# Substitutions in a nanobody against RsfS

The target, ribosomal silencing factor RsfS from Bacteroidota: MNDKTRTLTDAIVRAMQDKKAARIVSLDLGSLDGSICDTFVICNADSTTQVAAIAAGVEEGTVKELGEKPWRVQGLDNALWVAMDYGDVMVHVFQTEMRDFYRLEELWADAPATEYTSEY

The starting nanobody, numbered sequentially along its chain: EVQLVESGGGLVKPGGSLRLSCAASGFHFSGSSMAWFRQAPGKEREFVSAIGPRDSAYYADSVKGRFTISRDNAKNSLYLQMNSLRAEDTAVYYCARLTPGFGSSLSLYADYWGQGTLVTVSS

Co-folded model of the target and the binder:
């Protein structure tokens, strides 16, 4: 993970913590064959309203700290699974039951994972 | 070159069973996440089941308890055991390799697809 990716990841995690997101994890995907991105940052919240607020908070936080906006965002319409594309970093904000169903991080279980506290 | 070749489809009566196979080549199969998707006539392709490199298995609600995904890394093969088949399971079934990418749907992580194998559930 290069310094720019780490700086962006840290800003995303801070924004998730500020919005009280649950189960914040980053996956270092740069070691995997065929990966088009370096990092996933994943979290969840119990309501779709909170999922949308976290996604908005992540964008606001990365703009304020770094002047960085996501290139693309999907899933805001129902806020069950919101994906935000920062190029080398992909942000995933799940509603809790959807995270438990998809278990996205287990699909790439060989990737090094970092767990972050939900305490602020 | 990545190749995924499905087999085992056919005609089966409701309540019956089929086992689908997917032969993989051209990539590091044992380190890859793999999935089954299906597409019924006139419908969008939908997720059925996925399996990670450490054999964690995932199922769509509509097939949970009836279908079992598995893999054999020695044979570079992915399997789908389908039991208690219903008419609504009629579809073309696709094997796919999953790679990290962008999207809020599992199909957006499939970078290679097989040609598909037809399963028809009919009396």
């Amino acid at each position: 993970m290069n310094d720019k990716t780490r700086t962006l990841t840290d800003a995303i995690v801070r924004a998730m913590q500020d919005k009280k997101a649950a189960r914040i994890v980053s996956l270092d995907l740069g070691s995997l064959d065929g990966s088009i991105c370096d990092t996933f940052v994943i979290c969840n919240a119990d309501s779709t309203t909170q999922v949308a607020a976290i996604a908005a908070g992540v964008e606001e936080g990365t703009v304020k700290e770094l002047g960085e906006k996501p290139w693309r965002v999907q899933g805001l319409d129902n806020a069950l699974w919101v994906a935000m594309d920062y190029g080398d970093v992909m942000v995933h904000v799940f509603q809790t039951e959807m995270r438990d169903f998809y278990r996205l991080e287990e699909l790439w279980a060989d990737a090094p994972a970092t767990e972050y506290t939900s305490e602020y | 070159e990545v190749q995924l070749v499905e087999s085992g489809g056919g005609l089966v009566k409701p309540g019956g069973s089929l086992r689908l196979s997917c032969a993989a080549s051209g990539f590091h199969f044992s380190g890859s996440s793999m999935a089954w998707f299906r597409q019924a006539p006139g419908k969008e392709r939908e997720f059925v089941s996925a399996i990670g490199p450490r054999d964690s298995a995932y199922y769509a609600d509509s097939v949970k308890g009836r279908f079992t995904i598995s893999r054999d890394n020695a044979k570079n093969s992915l399997y789908l055991q389908m039991n208690s088949l219903r008419a609504e399971d009629t579809a073309v079934y696709y094997c796919a390799r999953l790679t990290p990418g962008f999207g809020s749907s599992l199909s957006l992580y499939a970078d290679y697809w097989g040609q598909g194998t037809l399963v028809t559930v009919s009396s």

All structures here were modeled, and the effects on binding are estimates that no experiment has tested.

## 1. G103L and L106I

In the nanobody's CDR3, G103 grazed target Q74, W81, A83 and H92, while L106 rested against target Y102. Replacing both was predicted to be severely damaging, and the starting design remained the incumbent. The mutant could not be placed reliably on RsfS. Leucine may have needed room that glycine did not, although the different branching of isoleucine could also have mattered.

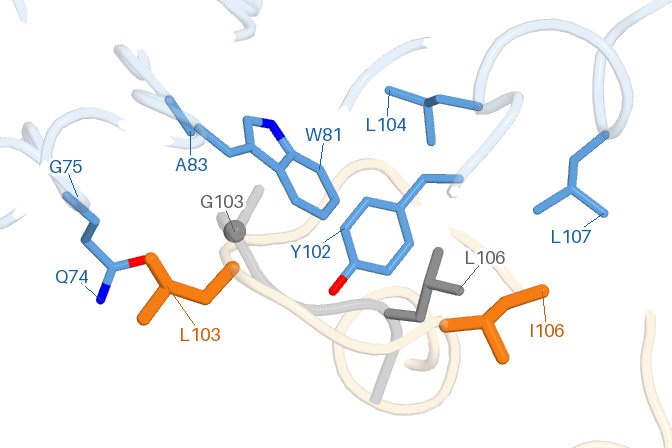
G103L and L106I near target Q74, W81 and Y102, with old side chains in gray, new ones in orange and target residues in blue. Here and below, any dashes link polar atoms that lie close in one sampled model; the text counts only contacts that most of the models share.

## 2. S105I and Y109W

CDR3 residue S105 brushed target W81, and Y109 sat against the target's aromatic F40, W81 and W108. The predicted effect was strongly negative, with no dependable binding geometry. Tryptophan preserved aromatic character, but its larger ring, or the added bulk at 105, may have fitted poorly around target W81.

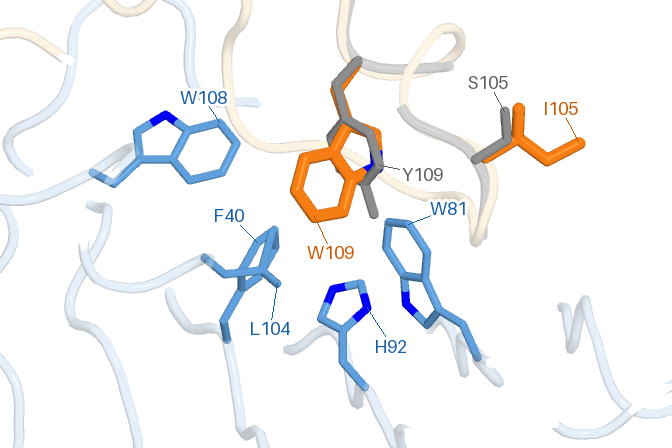
S105I and Y109W beside target F40, W81 and W108.

## 3. G52V and L108F

G52 in CDR2 had no consistent partner, and L108 in CDR3 only just reached target Q74. This mutant greatly underperformed the incumbent in silico, and its position on the target was uncertain. Both residues grew, but their sparse original contacts did not explain the loss.

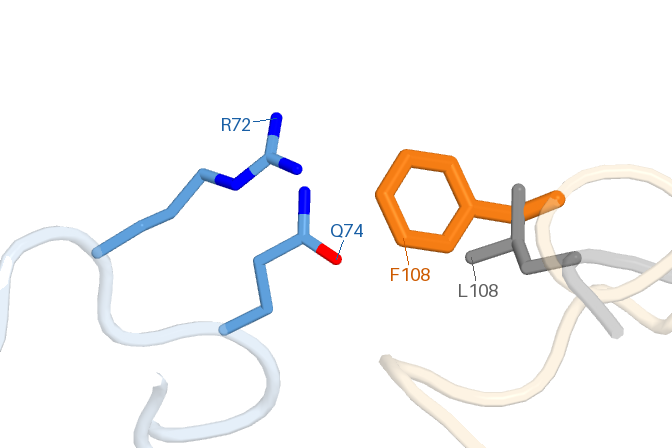
L108F alongside target R72 and Q74.

## 4. L98W and F102I

Within CDR3, L98 contacted target L107, and F102 lay across target strand residues R72, V73, Q74, A83, M84, D85 and M90. The pair was predicted to be highly damaging and gave no trustworthy complex. Isoleucine probably could not cover the surface that the flat ring had, though tryptophan at 98 might also have caused crowding.

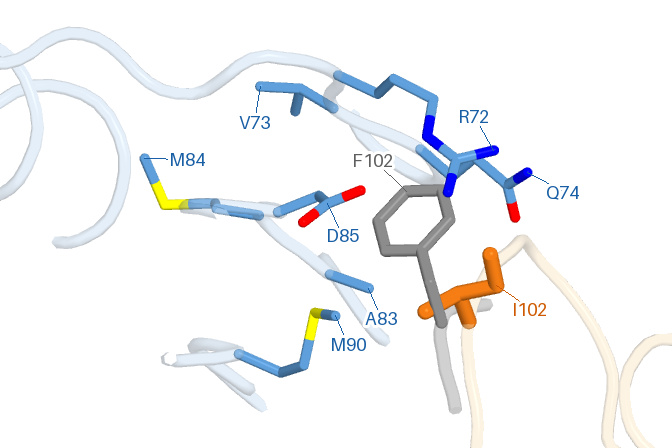
F102I overlaid on the earlier design's pose, among target R72, Q74, A83 and M90.

## 5. A57E and S105M

A57 in CDR2 lacked a lasting contact, while S105 in CDR3 lightly touched target W81. Here the predicted effect was sharply negative. No reliable pose emerged, and the old contacts could not show whether the new charge or the longer methionine was responsible.

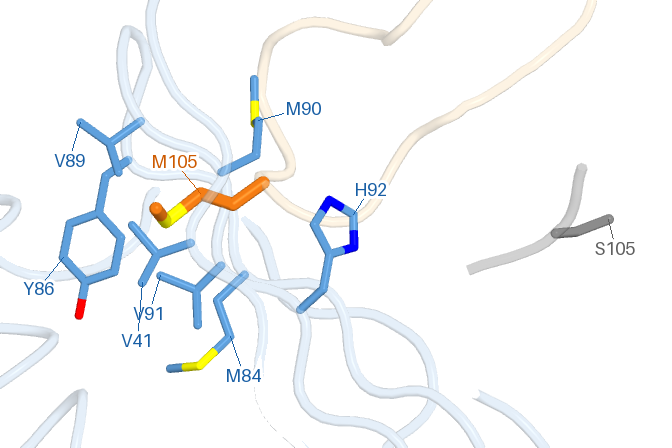
S105M superimposed on the earlier design's pose, with target M84, M90 and H92.

## 6. S33G

S33 in CDR1 formed a hydrogen bond to the backbone of target L107. The glycine mutant underperformed in silico, so the starting design was still the incumbent. G33 kept no steady contact with RsfS. This single substitution suggested that a side chain at 33 was useful, whether for reaching the target or for limiting the loop's flexibility.

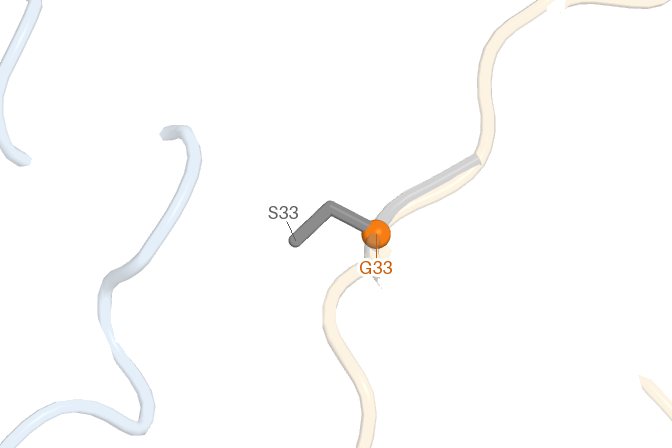
S33G, with the earlier nanobody laid onto the mutant's pose.

## 7. H28T and Y58N

H28 in CDR1 had no regular contact, whereas Y58 in CDR2 leaned on target R103, E106 and L107. The mutant outperformed the incumbent in silico by a wide margin, and both substitutions were carried forward.

T28 also found no partner, but N58 hydrogen-bonded to the backbone of target F101 and Y102. A short amide can both donate and accept hydrogen bonds, which may have suited this backbone better than a bulky ring did. That made Y58N the likelier contributor, although it was never tried alone.

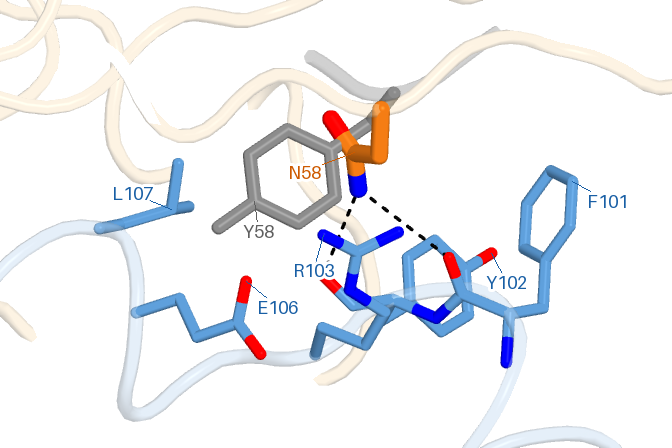
Y58N next to target F101, Y102, R103, E106 and L107.

## 8. G52R and N58E

In the incumbent's CDR2, G52 skimmed target E106 and L107, and N58 bonded to the backbone of target F101 and Y102. These substitutions were predicted to be very damaging, and the complex could not be modeled with confidence. Arginine may have been too large at 52, and a charged glutamate side chain cannot donate a hydrogen bond as asparagine can.

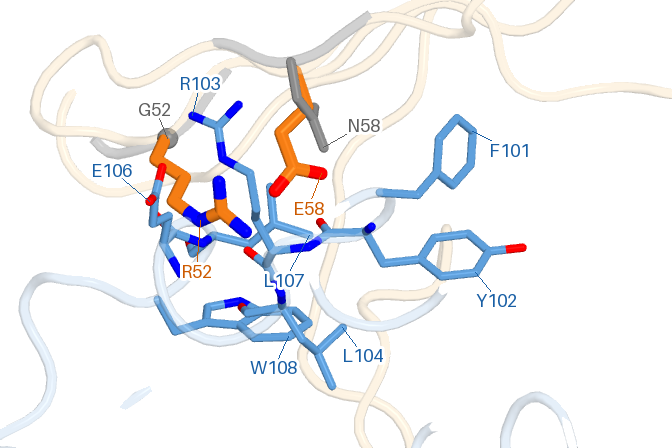
G52R and N58E placed on the earlier design's pose, near target F101, Y102, E106 and L107.

## 9. R54N

R54 in CDR2 formed a salt bridge with target D110, lay against target A109 and hydrogen-bonded to its backbone. The predicted effect of asparagine was strongly negative, leaving no convincing pose. Being shorter and neutral, it presumably lacked both the reach and the charge to hold this target loop.

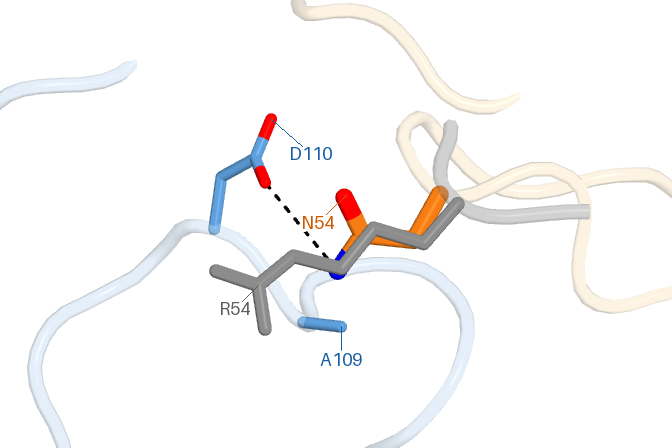
R54N with target A109 and D110.

## 10. S33P

CDR1 residue S33 now touched target L107 as well as bonding to its backbone. Proline was predicted to be advantageous, and this mutant became the incumbent. P33 gave up the hydrogen bond but nestled against both target L107 and W108. Taken with S33G, this suggested that the bond was dispensable when nonpolar contact replaced it. Proline's rigidity may have helped too.

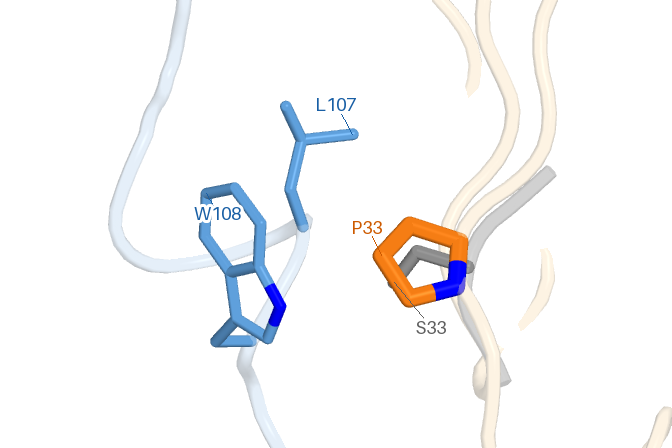
S33P beside target L107 and W108.

## 11. G52M and P100T

G52 in CDR2 sat at the fringe of target E106 and L107, while P100 in CDR3 fitted against target L29, F40 and W108. The mutant underperformed badly in silico and had no well-defined placement. Threonine brought a hydroxyl to a hydrophobic patch and removed proline's backbone constraint, but methionine's bulk at 52 was another plausible cause.

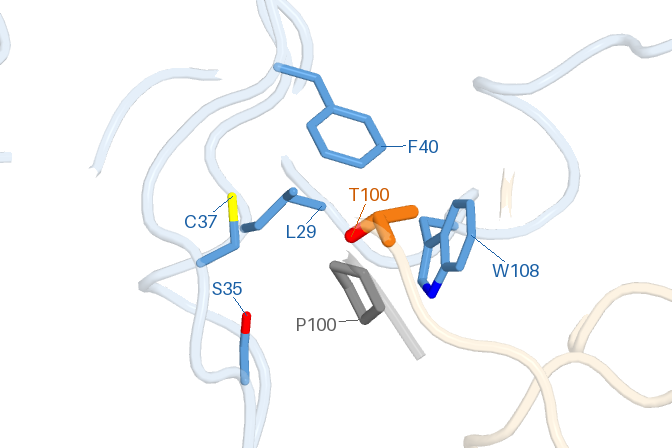
P100T overlaid on the earlier design's pose, facing target L29, F40 and W108.

## 12. T99L

T99 in CDR3 made only glancing contact with target W108. Leucine was predicted to be severely damaging, with no reliable complex to inspect. So faint a contact did not account for the result. One possibility was that threonine helped shape the loop leading into nanobody P100.

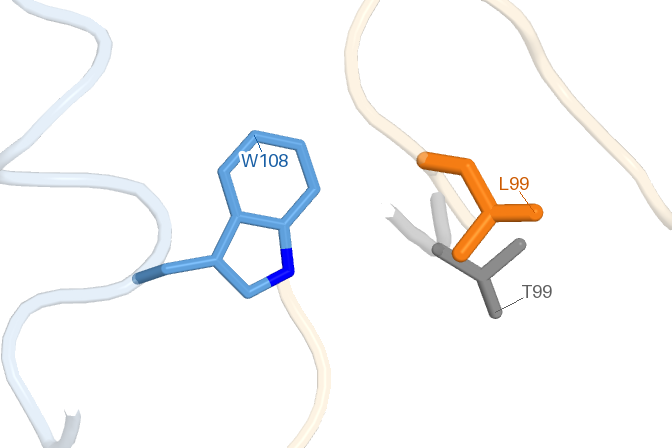
T99L set on the earlier design's pose, near target W108.

## 13. S104D and S107E

In CDR3, S104 contacted target Q74 and W81, hydrogen-bonding to Q74 through both its backbone and its side chain. Nanobody S107 had no stable partner. The predicted effect was positive, and both substitutions entered the incumbent.

D104 stayed against target Q74 and W81, added G75, and exchanged the Q74 hydrogen bonds for one to the G75 backbone. Nanobody E107 made no steady contact. Elsewhere, P100 gained contact with target S35, and L106 with target L107. The loop may have settled more snugly, though neither substitution could be credited separately.

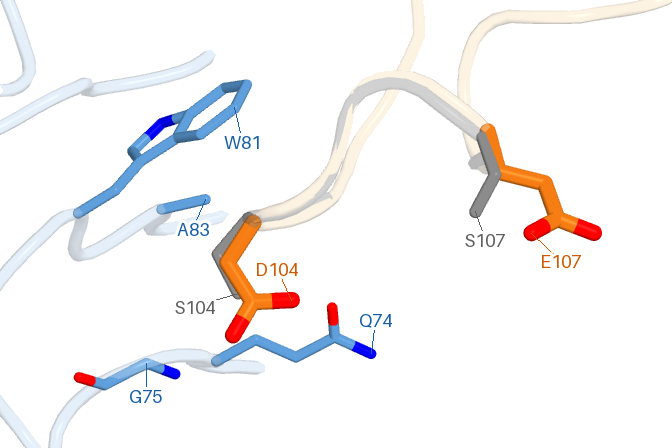
S104D and S107E with target Q74, G75, W81 and A83.

## 14. P100L and D104G

Nanobody P100 met target L29, S35, F40 and W108, while D104 engaged target Q74, G75 and W81. Changing them together had a strongly negative predicted effect and left the binding mode unresolved. Glycine removed the aspartate side chain, and both substitutions would be expected to loosen CDR3, a cost that leucine's hydrophobicity apparently did not offset.

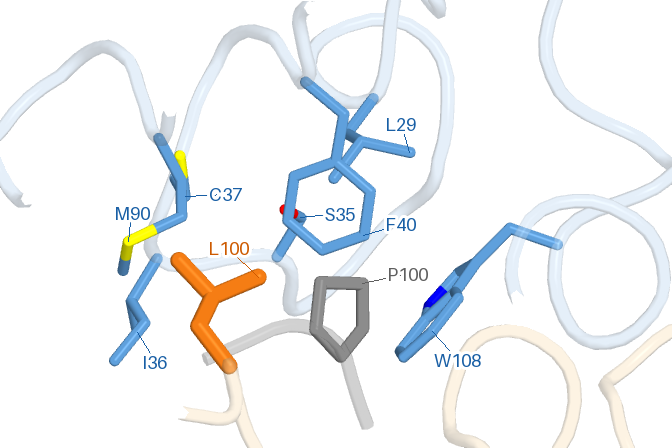
P100L amid target L29, S35, F40 and W108.

## 15. P100M and F102D

Nanobody P100 occupied the patch around target F40 and W108, and F102 covered the strand surface that included target V73, A83 and M90. In silico, the mutant heavily underperformed the incumbent and yielded no credible pose. Burying a small, charged aspartate in place of the ring would probably be costly, and flexible methionine may have been a poor stand-in for proline.

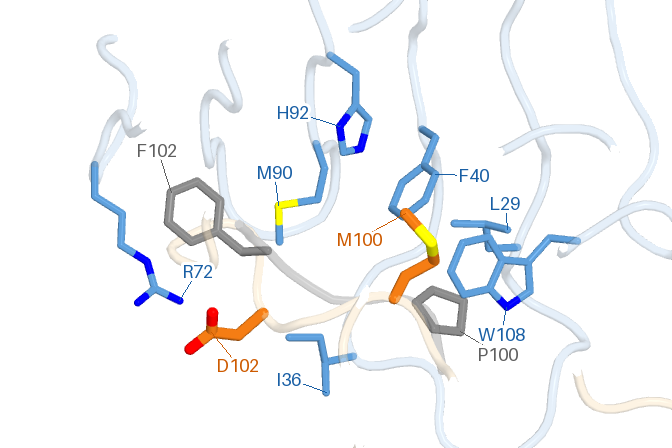
P100M and F102D superimposed on the earlier design's pose, with target F40, R72, M90 and W108.

## 16. P33H and A50F

P33 in CDR1 rested on target L107 and W108, and A50 in CDR2 scarcely reached target L107. The combination was predicted to be highly damaging.

H33 nevertheless contacted target L32, L107, W108 and D110, hydrogen-bonding to the last, while F50 met target E106 and L107. Nanobody N58 also added contacts with target R103 and the Y102 backbone. However, nanobody R54 lost its packing against target A109 and its salt bridge to D110, merely touching D110 instead, and framework F47 parted from target F101. The larger residues may have bought new contacts at the expense of more valuable ones.

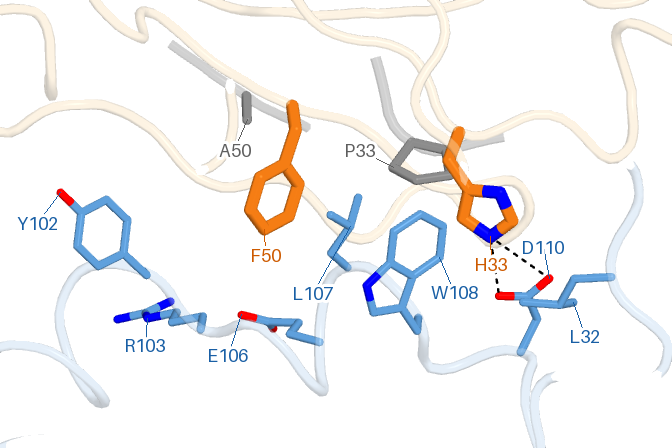
P33H and A50F near target L32, E106, L107, W108 and D110.

## 17. G101I and F102E

CDR3 residue G101 grazed target I36, F40 and M90, next to where F102 spanned the target's strands. The predicted effect was steeply negative, and no pose could be trusted. Despite the nearby target R72, glutamate was probably ill suited to replace an aromatic ring. Isoleucine may also have crowded the site or strained the loop.

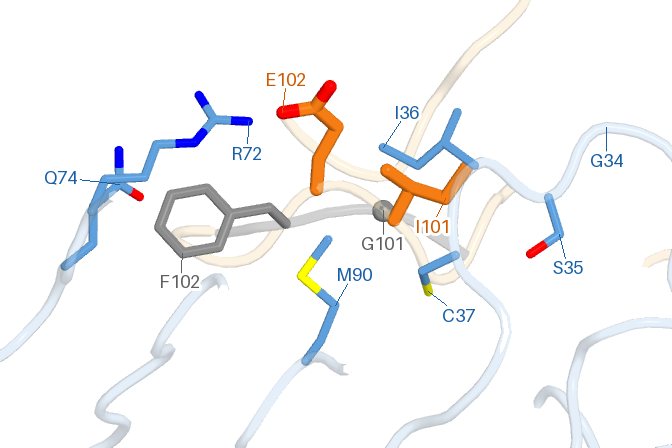
G101I and F102E laid onto the earlier design's pose, with target I36, R72, Q74 and M90.

## 18. R54A and P100F

Nanobody R54 held target A109 and D110, while P100 lay against target L29, S35, F40 and W108. This mutant greatly underperformed in silico, without a dependable placement, and the incumbent stood. Losing arginine was a plausible cause given R54N, so the cost of phenylalanine at 100 remained unclear.

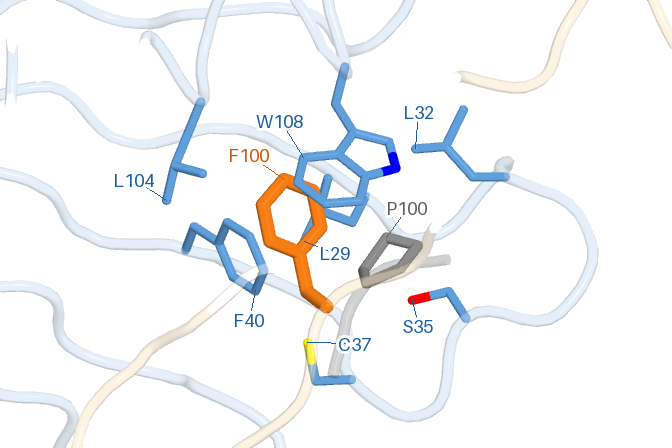
P100F overlaid on the earlier design's pose, beside target L29, S35, F40 and W108.

## The best design and what the predictions favor

Mutant 13 ranked highest, far outperforming the starting design in silico. It carried H28T, S33P, Y58N, S104D and S107E, and its interface was modeled with confidence.

Its sequence: EVQLVESGGGLVKPGGSLRLSCAASGFTFSGSPMAWFRQAPGKEREFVSAIGPRDSANYADSVKGRFTISRDNAKNSLYLQMNSLRAEDTAVYYCARLTPGFGDSLELYADYWGQGTLVTVSS

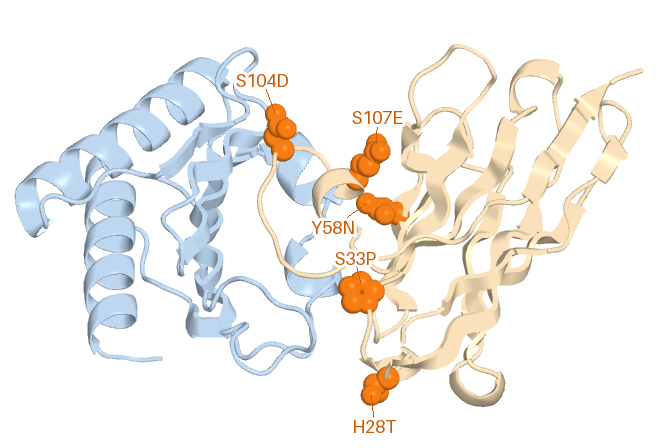
The whole final complex, with RsfS in pale blue, the nanobody in pale orange and side chains that differ from the start as orange spheres.

In CDR3, the predictions favor an aromatic F102 across the target's strands, a compact P100 against target L29, F40 and W108, and Y109 against target W81 and W108. Every mutant that altered these positions fared much worse, though each also carried a second substitution. Nonpolar L106 covers target Y102 and L107, while a short, polar D104, favored together with E107, bonds to the backbone of target G75.

Outside CDR3, the models favor a small, nonpolar proline at 33 against target L107 and W108, a long, positive arginine at 54 for target D110, and a neutral amide at 58 for the backbone of target F101.

Single substitutions argue against glycine at 33, asparagine at 54 and leucine at 99. Paired ones suggest avoiding acidic residues at 102 and extra bulk at nanobody positions 50, 52, 101, 103 and 105. In these predictions, a lightly contacting residue was not necessarily free to change, and added contacts were no guarantee of a better design.